# Fitting an antibody to an acidic helical face of VapC

The bacterial ribonuclease VapC poses a problem of mixed chemistry. At this largely helical site, glutamates lie beside phenylalanines and aliphatic side chains, so a binder has to cover greasy surface without stranding charges away from water.

Target sequence: MLLDSNIIIYAAQPENGRLREFVAEHEPKVSALSYVETLGYHRLTEIEQQFLEEFFSVSLVIPISQTVLEQAVALRQTRRMSLGDAIIAGTALSHNLKLVTRNIKDFQWIEGLQLLNPFEV

Starting antibody Fv: VH: EVQLLESGGGVVQPGGSLRLSCAASGFTISDNPMNWVRQAPGRGLEWVSAIYAFMLKTYYADSVKGRFTISRDNSKNTLYLQMNSLRAEDTAVYYCAKVDRLRVGGRVTLPIAYWGQGTLVTVSS VL: DIVMTQSPLSLPVTPGEPASISCRSSQSLVFLLGEIRLDWYLQKPGQSPQLLIYLASNRFSGVPDRFSGSGSGTDFTLKISRVEAEDVGVYYCMQSVRQRKTFGQGTRLEIK

The predicted pose of the binder on its target:
């Protein structure tokens, strides 16, 4: 499984203990992009920052490889999507991983990409 | 000052159970990742288990997974290691260990930095 | 698991002379942004381990500057520029690039 950056952000929030249990149980992979998208947020609280620092210290981080970039380019050439979404989807496709996201509608058009919303399980 | 004091070691028969305790002072255990590391007599160090402060995640070495449980009691500022189905190869000094939160450039790293004195567990018939 | 291999396993040294300890990993220890997840520990006789070097080359607080660490990828070195009597003990490298941490088998440094 590969986490969307927003799922990582939600897991850092105090009210999402069940999401943290999901993440702990499945040991999902993350993109190197998610490091920037989460820890780079200028309004992080100290607790959120400490959670993210711990989270990335133990996570299996997938680099943004040439293959990931090529997939992301192909996706953006097919349909309007953000740079971040294209890299995350490209990572999931390149590594044959199920993408864990709350935003199913943003990705469901992508053929061969399996999706999971952890808030609907 | 960071201090870690292990206790609860002793002699136990194979298949038995033991609970180790680590009393922490000088810091709040609920805010810090904690580790257990063991050392068999005359042997090197072996990492056993970790518990993280803000994640609901514990990690175990394969040699102990399913038999050992790391936990903490925040009201007592104490870390625990519940050891079940003990085997002769579990005979070791068990150290409680705390990470430090160290900044290197724009990043934070969490190396194991502070160690208790250890408590001896002997598993023999 | 990542296998950590140290050499030599025993290192007799004359006081005042340099010492060098090698650590090799079965896989790269490079983490996000080029961070190298390799730490060095010293266990003095009868004592608990103590942290010397973190992230391959950073000295922990209170560690004398005669200790230095270097290396990248899979090959790492701990150097002591001038060995002193209090440096006697067993030196361990440890990786933390994976969730399950692993130590090298240790290098015993002794005064000759």

Nothing here is measured in a laboratory: every structure and outcome is computed. Numbering runs sequentially along each chain, and binder residues are marked heavy or light. Each variant is built on and compared with the template, the best design so far.

## Heavy-chain loops against the glutamate-rich helix

Heavy Phe54, in CDR-H2, lies against target Gln50, Phe51 and Glu54, with a backbone hydrogen bond to the last. What does p.Phe54Leu do?

Prediction: Affinity is higher, and this variant becomes the template. Leucine keeps those neighbours and adds target Ile47, while heavy Arg101 gains a salt bridge to target Glu54. These gains may outweigh the backbone bonds that heavy residues 53 and 54 lose.

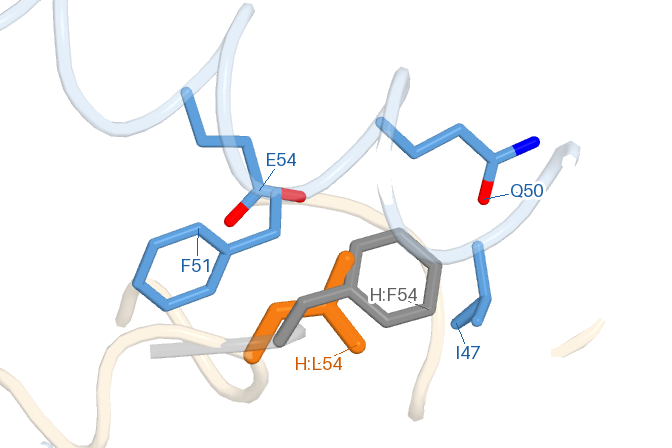
Heavy p.Phe54Leu beside target Ile47, Gln50, Phe51 and Glu54, with the old side chain gray, the new one orange and target residues blue. Here and below, any dashes link polar atoms that lie close in one sampled model; the text counts only contacts that most of the models share.

In CDR-H3, heavy Val108 rests on target Glu53. How does p.Val108His fare?

Prediction: Affinity is much higher, and the substitution is carried forward. Histidine hydrogen-bonds to target Tyr35 and the Glu53 backbone, and heavy Arg103 forms a salt bridge with target Glu46. A ring that both packs and makes hydrogen bonds probably suits this polar spot better than valine.

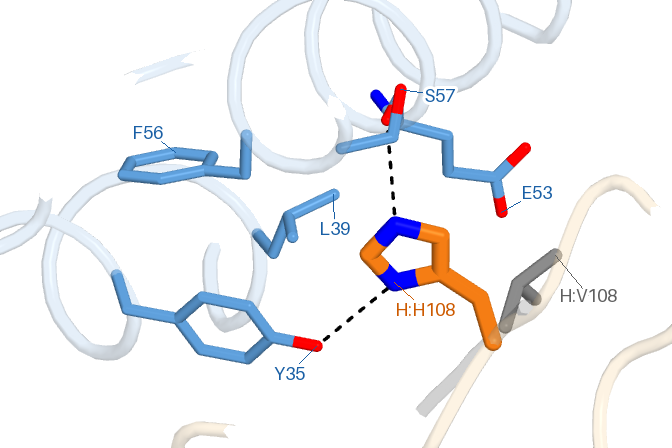
Heavy p.Val108His with target Tyr35, Glu53, Phe56 and Ser57.

## CDR-L1 and the middle of CDR-H3

Light Phe31 only grazes target Phe56 and Val61. What follows from p.Phe31Arg?

Prediction: Affinity is about the same, so the template stays. Arginine bonds to the target Phe56 backbone, but light Leu32 loses contact with target Val61, perhaps an even trade.

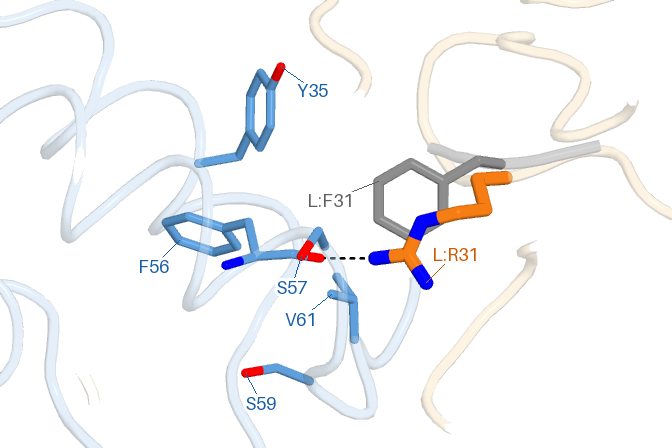
Light p.Phe31Arg near target Tyr35, Phe56, Ser57 and Val61.

Heavy Arg101 forms salt bridges with target Glu53 and Glu54, lies along Gln50 and bonds to its backbone. What is the effect of p.Arg101Asn?

Prediction: Affinity is far lower, and no reliable binding pose emerges. Asparagine is polar, but probably lacks the reach and charge to pair with the glutamates.

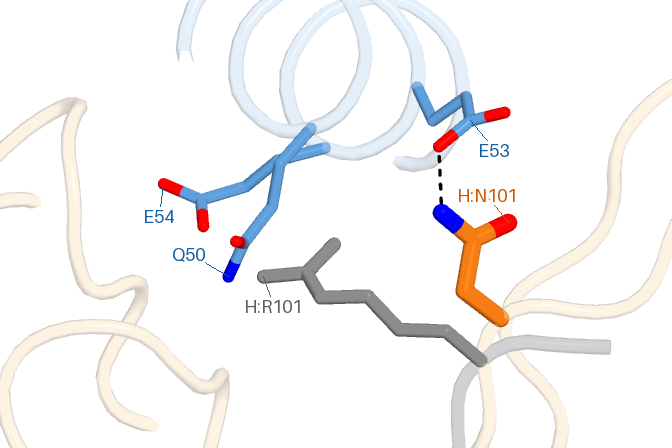
Heavy p.Arg101Asn with target Gln50, Glu53 and Glu54.

And what if the same arginine, between the same glutamates, undergoes p.Arg101Ile?

Prediction: Again affinity is much lower and the complex is poorly defined. Isoleucine offers carboxylates neither charge nor hydrogen bonds, a likely reason. Arginine stays.

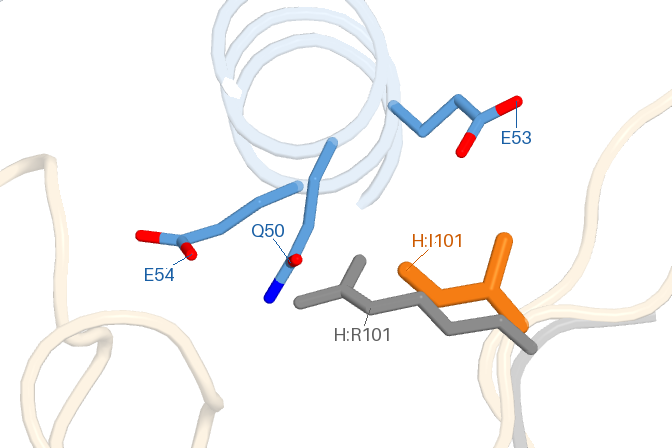
Heavy p.Arg101Ile with target Gln50, Glu53 and Glu54.

Heavy Leu110 leans on target Glu54. What does p.Leu110Pro bring?

Prediction: This variant has far lower affinity and no dependable placement. Proline shortens the side chain and restricts the backbone, which may reshape CDR-H3.

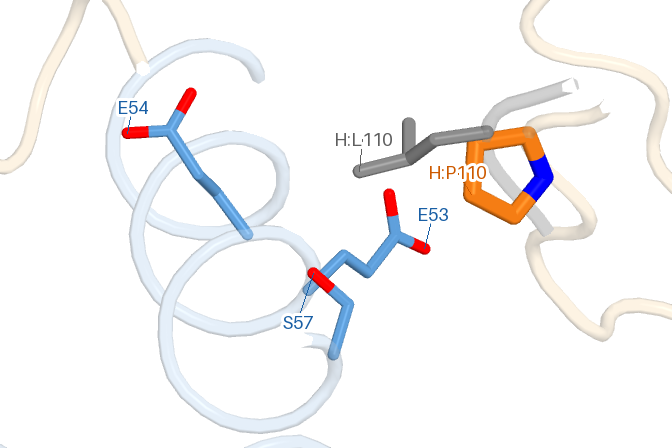
Heavy p.Leu110Pro beside target Glu53, Glu54 and Ser57.

Light Leu33 sits against target Tyr35. How does p.Leu33Tyr compare?

Prediction: Affinity is essentially unchanged, and leucine is kept. The tyrosine contacts target Ala32 instead, and light Gln99 gains a hydrogen bond to target Glu27. This edge seems to accept alternative packing.

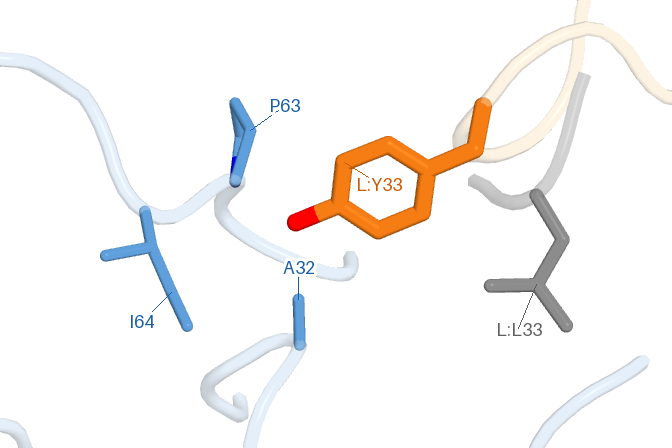
Light p.Leu33Tyr near target Ala32, Pro63 and Ile64, with the old binder laid onto the new pose.

## CDR-H2 and its neighbouring loops

Heavy Tyr52 covers target Glu54 and Val58, while light Arg98 bonds to the Val58 backbone and touches target Leu60. What comes of heavy p.Tyr52Asp/light p.Arg98Phe?

Prediction: Affinity is far lower, with no trustworthy pose. Aspartate could be repelled by target Glu54, and phenylalanine cannot make arginine's hydrogen bond, but the two effects cannot be separated.

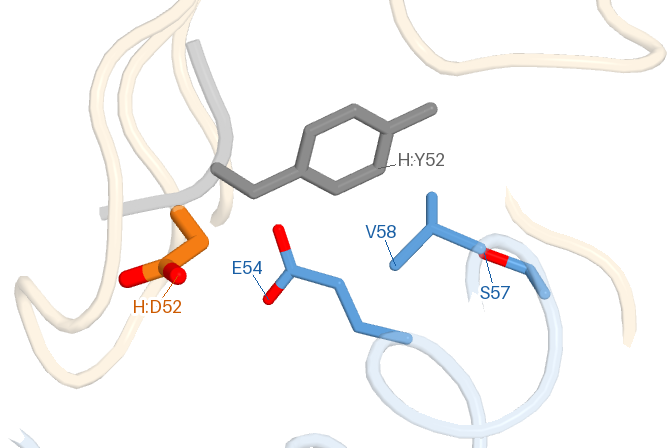
Heavy p.Tyr52Asp with target Glu54, Ser57 and Val58.

Heavy Met55 nestles among target Phe51, Glu54, Phe55 and Val58, and heavy Ala113 has no lasting target contact. What does p.Met55Leu/p.Ala113Ser do?

Prediction: The pair gives higher affinity, and both substitutions enter the template. Leucine keeps methionine's neighbours, and serine makes no steady contact. Backbone hydrogen bonds appear from heavy Asp31 to target Gln50 and from heavy Ala53 and Leu54 to target Glu54, though heavy Arg101 loses its bridge to Glu54. The loops may seat better, but neither substitution can be credited alone.

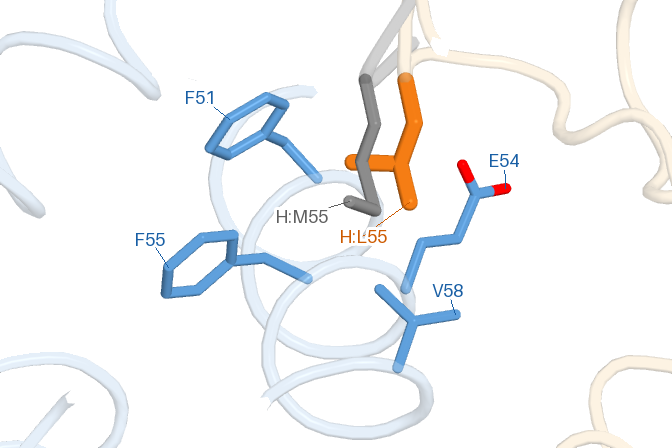
Heavy p.Met55Leu among target Phe51, Glu54, Phe55 and Val58.

Heavy Leu54 touches target Ile47, Gln50 and Phe51, and heavy His108 now hydrogen-bonds to target Glu53. What about p.Leu54Val/p.His108Val?

Prediction: Much lower affinity results. Heavy Val54 falls short of target Ile47 and Gln50, and heavy Val108 packs against Glu53 without bonding to it. Undoing the earlier histidine gain probably contributes, though each share is unknown.

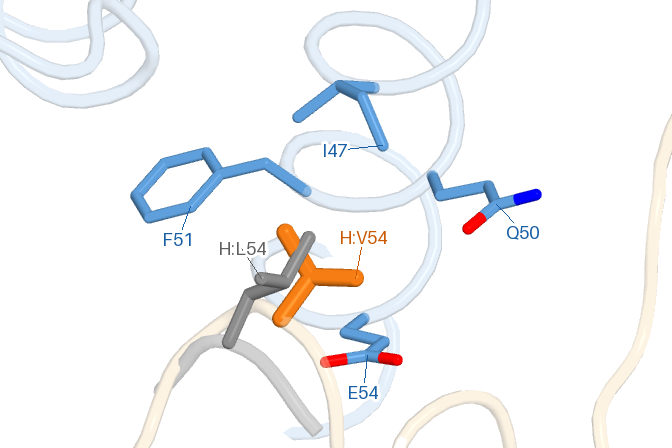
Heavy p.Leu54Val with target Ile47, Gln50, Phe51 and Glu54.

Heavy Leu56 reaches another helix, at target Arg20 and Glu21. How does p.Leu56Gly fare?

Prediction: Affinity is far lower, and the binder's position becomes uncertain. Glycine removes packing against the carbon stems of these charged residues and may loosen the loop.

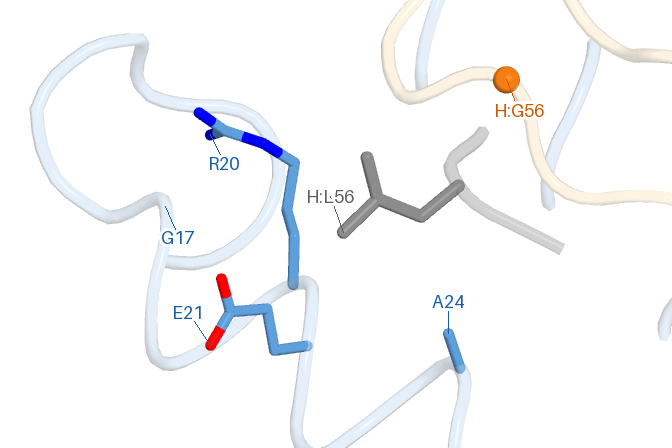
Heavy p.Leu56Gly near target Gly17, Arg20, Glu21 and Ala24, with the variant laid onto the earlier design's pose.

In this template, heavy Arg101 bridges target Glu46 and Glu53 and lies on Gln50. What happens with p.Arg101His?

Prediction: Affinity is much lower here too. Histidine still touches Gln50 and hydrogen-bonds to Glu53, but forms no salt bridge, and heavy Arg103 takes over target Glu46. Together with asparagine and isoleucine, this suggests a need for a long, positively charged side chain.

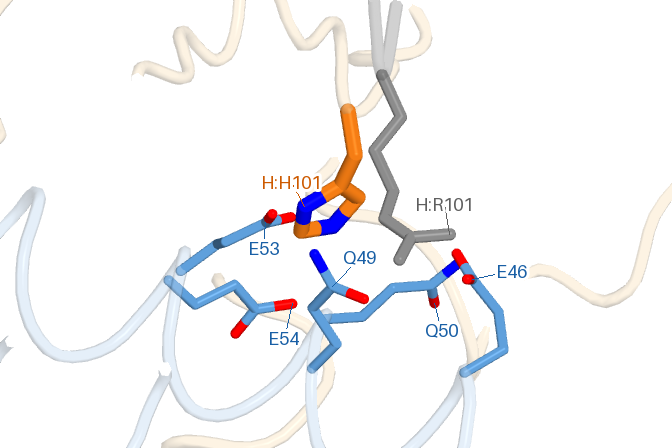
Heavy p.Arg101His with target Glu46, Gln50, Glu53 and Glu54.

## The hydrophobic patch under CDR-H2

Heavy Leu55 contacts target Phe51, Glu54, Phe55 and Val58. What does p.Leu55Tyr change?

Prediction: The variant's affinity is far lower. Tyrosine extends to target Val23 and Ala24, but heavy Leu54 loses target Ile47, heavy Leu56 loses target Arg20, and heavy Asp31 loses its backbone bond. The larger ring apparently unseats its neighbours.

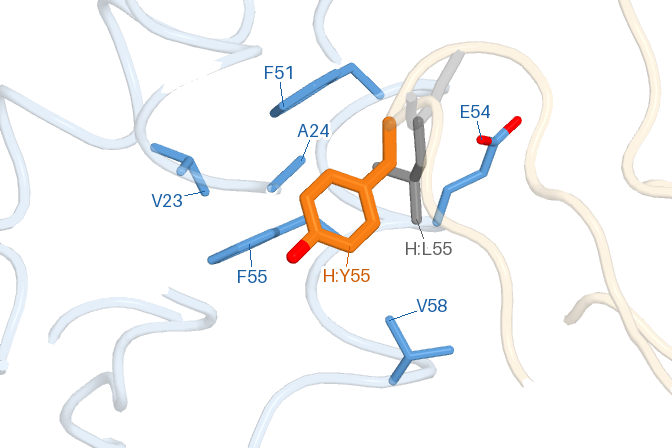
Heavy p.Leu55Tyr among target Val23, Ala24, Phe51, Phe55 and Val58.

Heavy Ala53 makes a backbone bond to target Glu54, close to Leu55 in its hydrophobic patch. What is the result of p.Ala53Gly/p.Leu55Ile?

Prediction: Affinity is lower. Glycine scarcely meets Glu54, isoleucine misses target Val58, and heavy Arg101 trades its bridges to target Glu46 and Glu53 for one to Glu54. Either added flexibility or altered branching could be responsible.

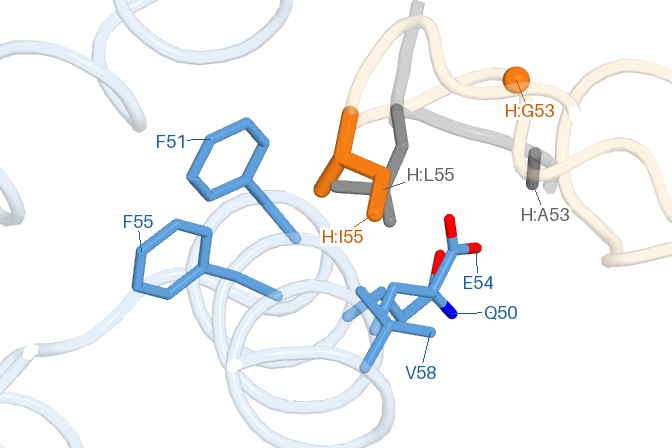
Heavy p.Ala53Gly/p.Leu55Ile with target Gln50, Phe51, Glu54, Phe55 and Val58.

Heavy Leu54 still lies on target Ile47, Gln50 and Phe51. What does the reversion p.Leu54Phe do?

Prediction: Affinity is level with the template, which keeps leucine. Phenylalanine now also reaches target Ile47, which may explain the tie. Leucine's earlier advantage seems to depend on the surrounding residues.

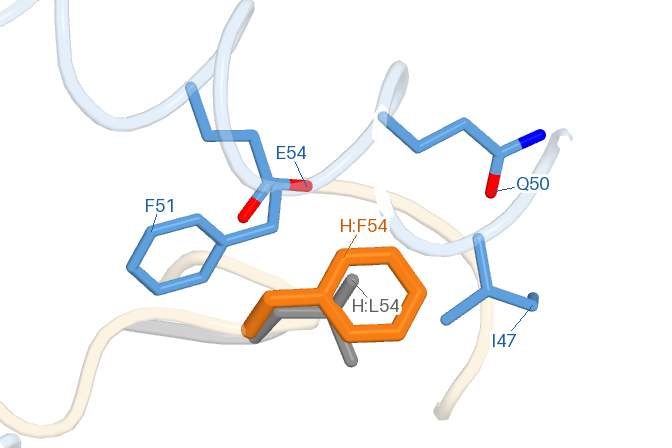
Heavy p.Leu54Phe with target Ile47, Gln50, Phe51 and Glu54.

Heavy Tyr52 spans target Glu54 and Val58. How does p.Tyr52Gly fare?

Prediction: Affinity is far lower, and no pose is well supported. No charge is introduced, so losing the ring's packing or its support of the loop is the likely cause. That loss may also matter in the aspartate variant.

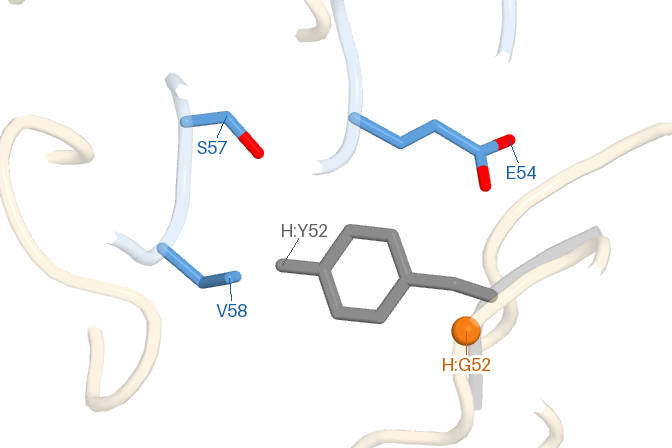
Heavy p.Tyr52Gly near target Glu54, Ser57 and Val58, with the variant laid onto the earlier design's pose.

Heavy Tyr59 also touches target Val58. What follows from p.Tyr59Met?

Prediction: Affinity is much lower, although methionine keeps that contact. Packing is lost between heavy Leu55 and target Val58, heavy Lys57 and target Glu27, and light Leu33 and target Tyr35. The ring may brace the interface, but the contacts do not fully explain so large an effect.

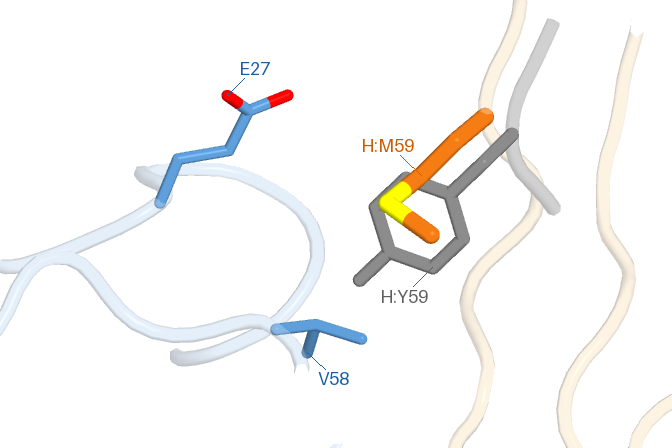
Heavy p.Tyr59Met with target Glu27 and Val58.

## The assembled interface

The best design carries heavy p.Phe54Leu/p.Met55Leu/p.Val108His/p.Ala113Ser and the original light chain. Its predicted affinity is much higher than that of the starting Fv, and its interface is modelled with confidence.

Final sequence: VH: EVQLLESGGGVVQPGGSLRLSCAASGFTISDNPMNWVRQAPGRGLEWVSAIYALLLKTYYADSVKGRFTISRDNSKNTLYLQMNSLRAEDTAVYYCAKVDRLRVGGRHTLPISYWGQGTLVTVSS VL: DIVMTQSPLSLPVTPGEPASISCRSSQSLVFLLGEIRLDWYLQKPGQSPQLLIYLASNRFSGVPDRFSGSGSGTDFTLKISRVEAEDVGVYYCMQSVRQRKTFGQGTRLEIK

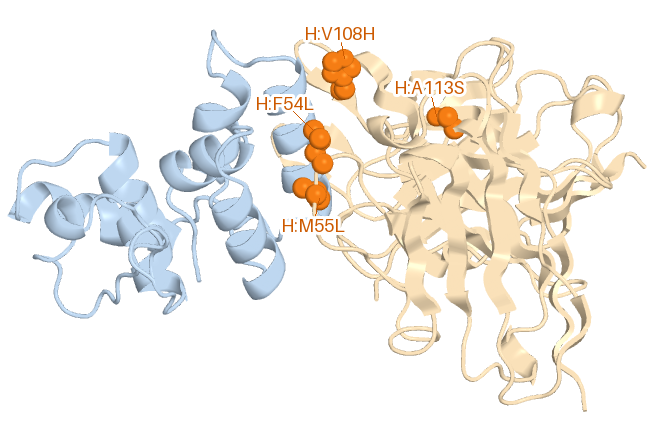
The whole final complex, with the target pale blue, the binder pale orange and side chains that differ from the start as orange spheres.

The predictions favor a heavy chain that divides the work between two loops. CDR-H2 covers the hydrophobic surface, with leucine or phenylalanine at 54 against target Ile47 and Phe51, and leucine at 55 against target Phe51, Phe55 and Val58. Tyrosines at heavy 52 and 59 flank target Val58, and heavy Leu56 reaches target Arg20 and Glu21. CDR-H3 meets the glutamates, with arginine at 101 for salt bridges, histidine at 108 for hydrogen bonds to target Glu53, and leucine at 110 against target Glu54. Light positions 31 and 33 appear more tolerant.

The predictions disfavor shorter or uncharged residues at heavy 101, proline at 110, a bulky ring at 55, loss of the rings at 52 or 59, and glycine at 56. An added contact is unlikely to help when it costs neighbouring residues theirs.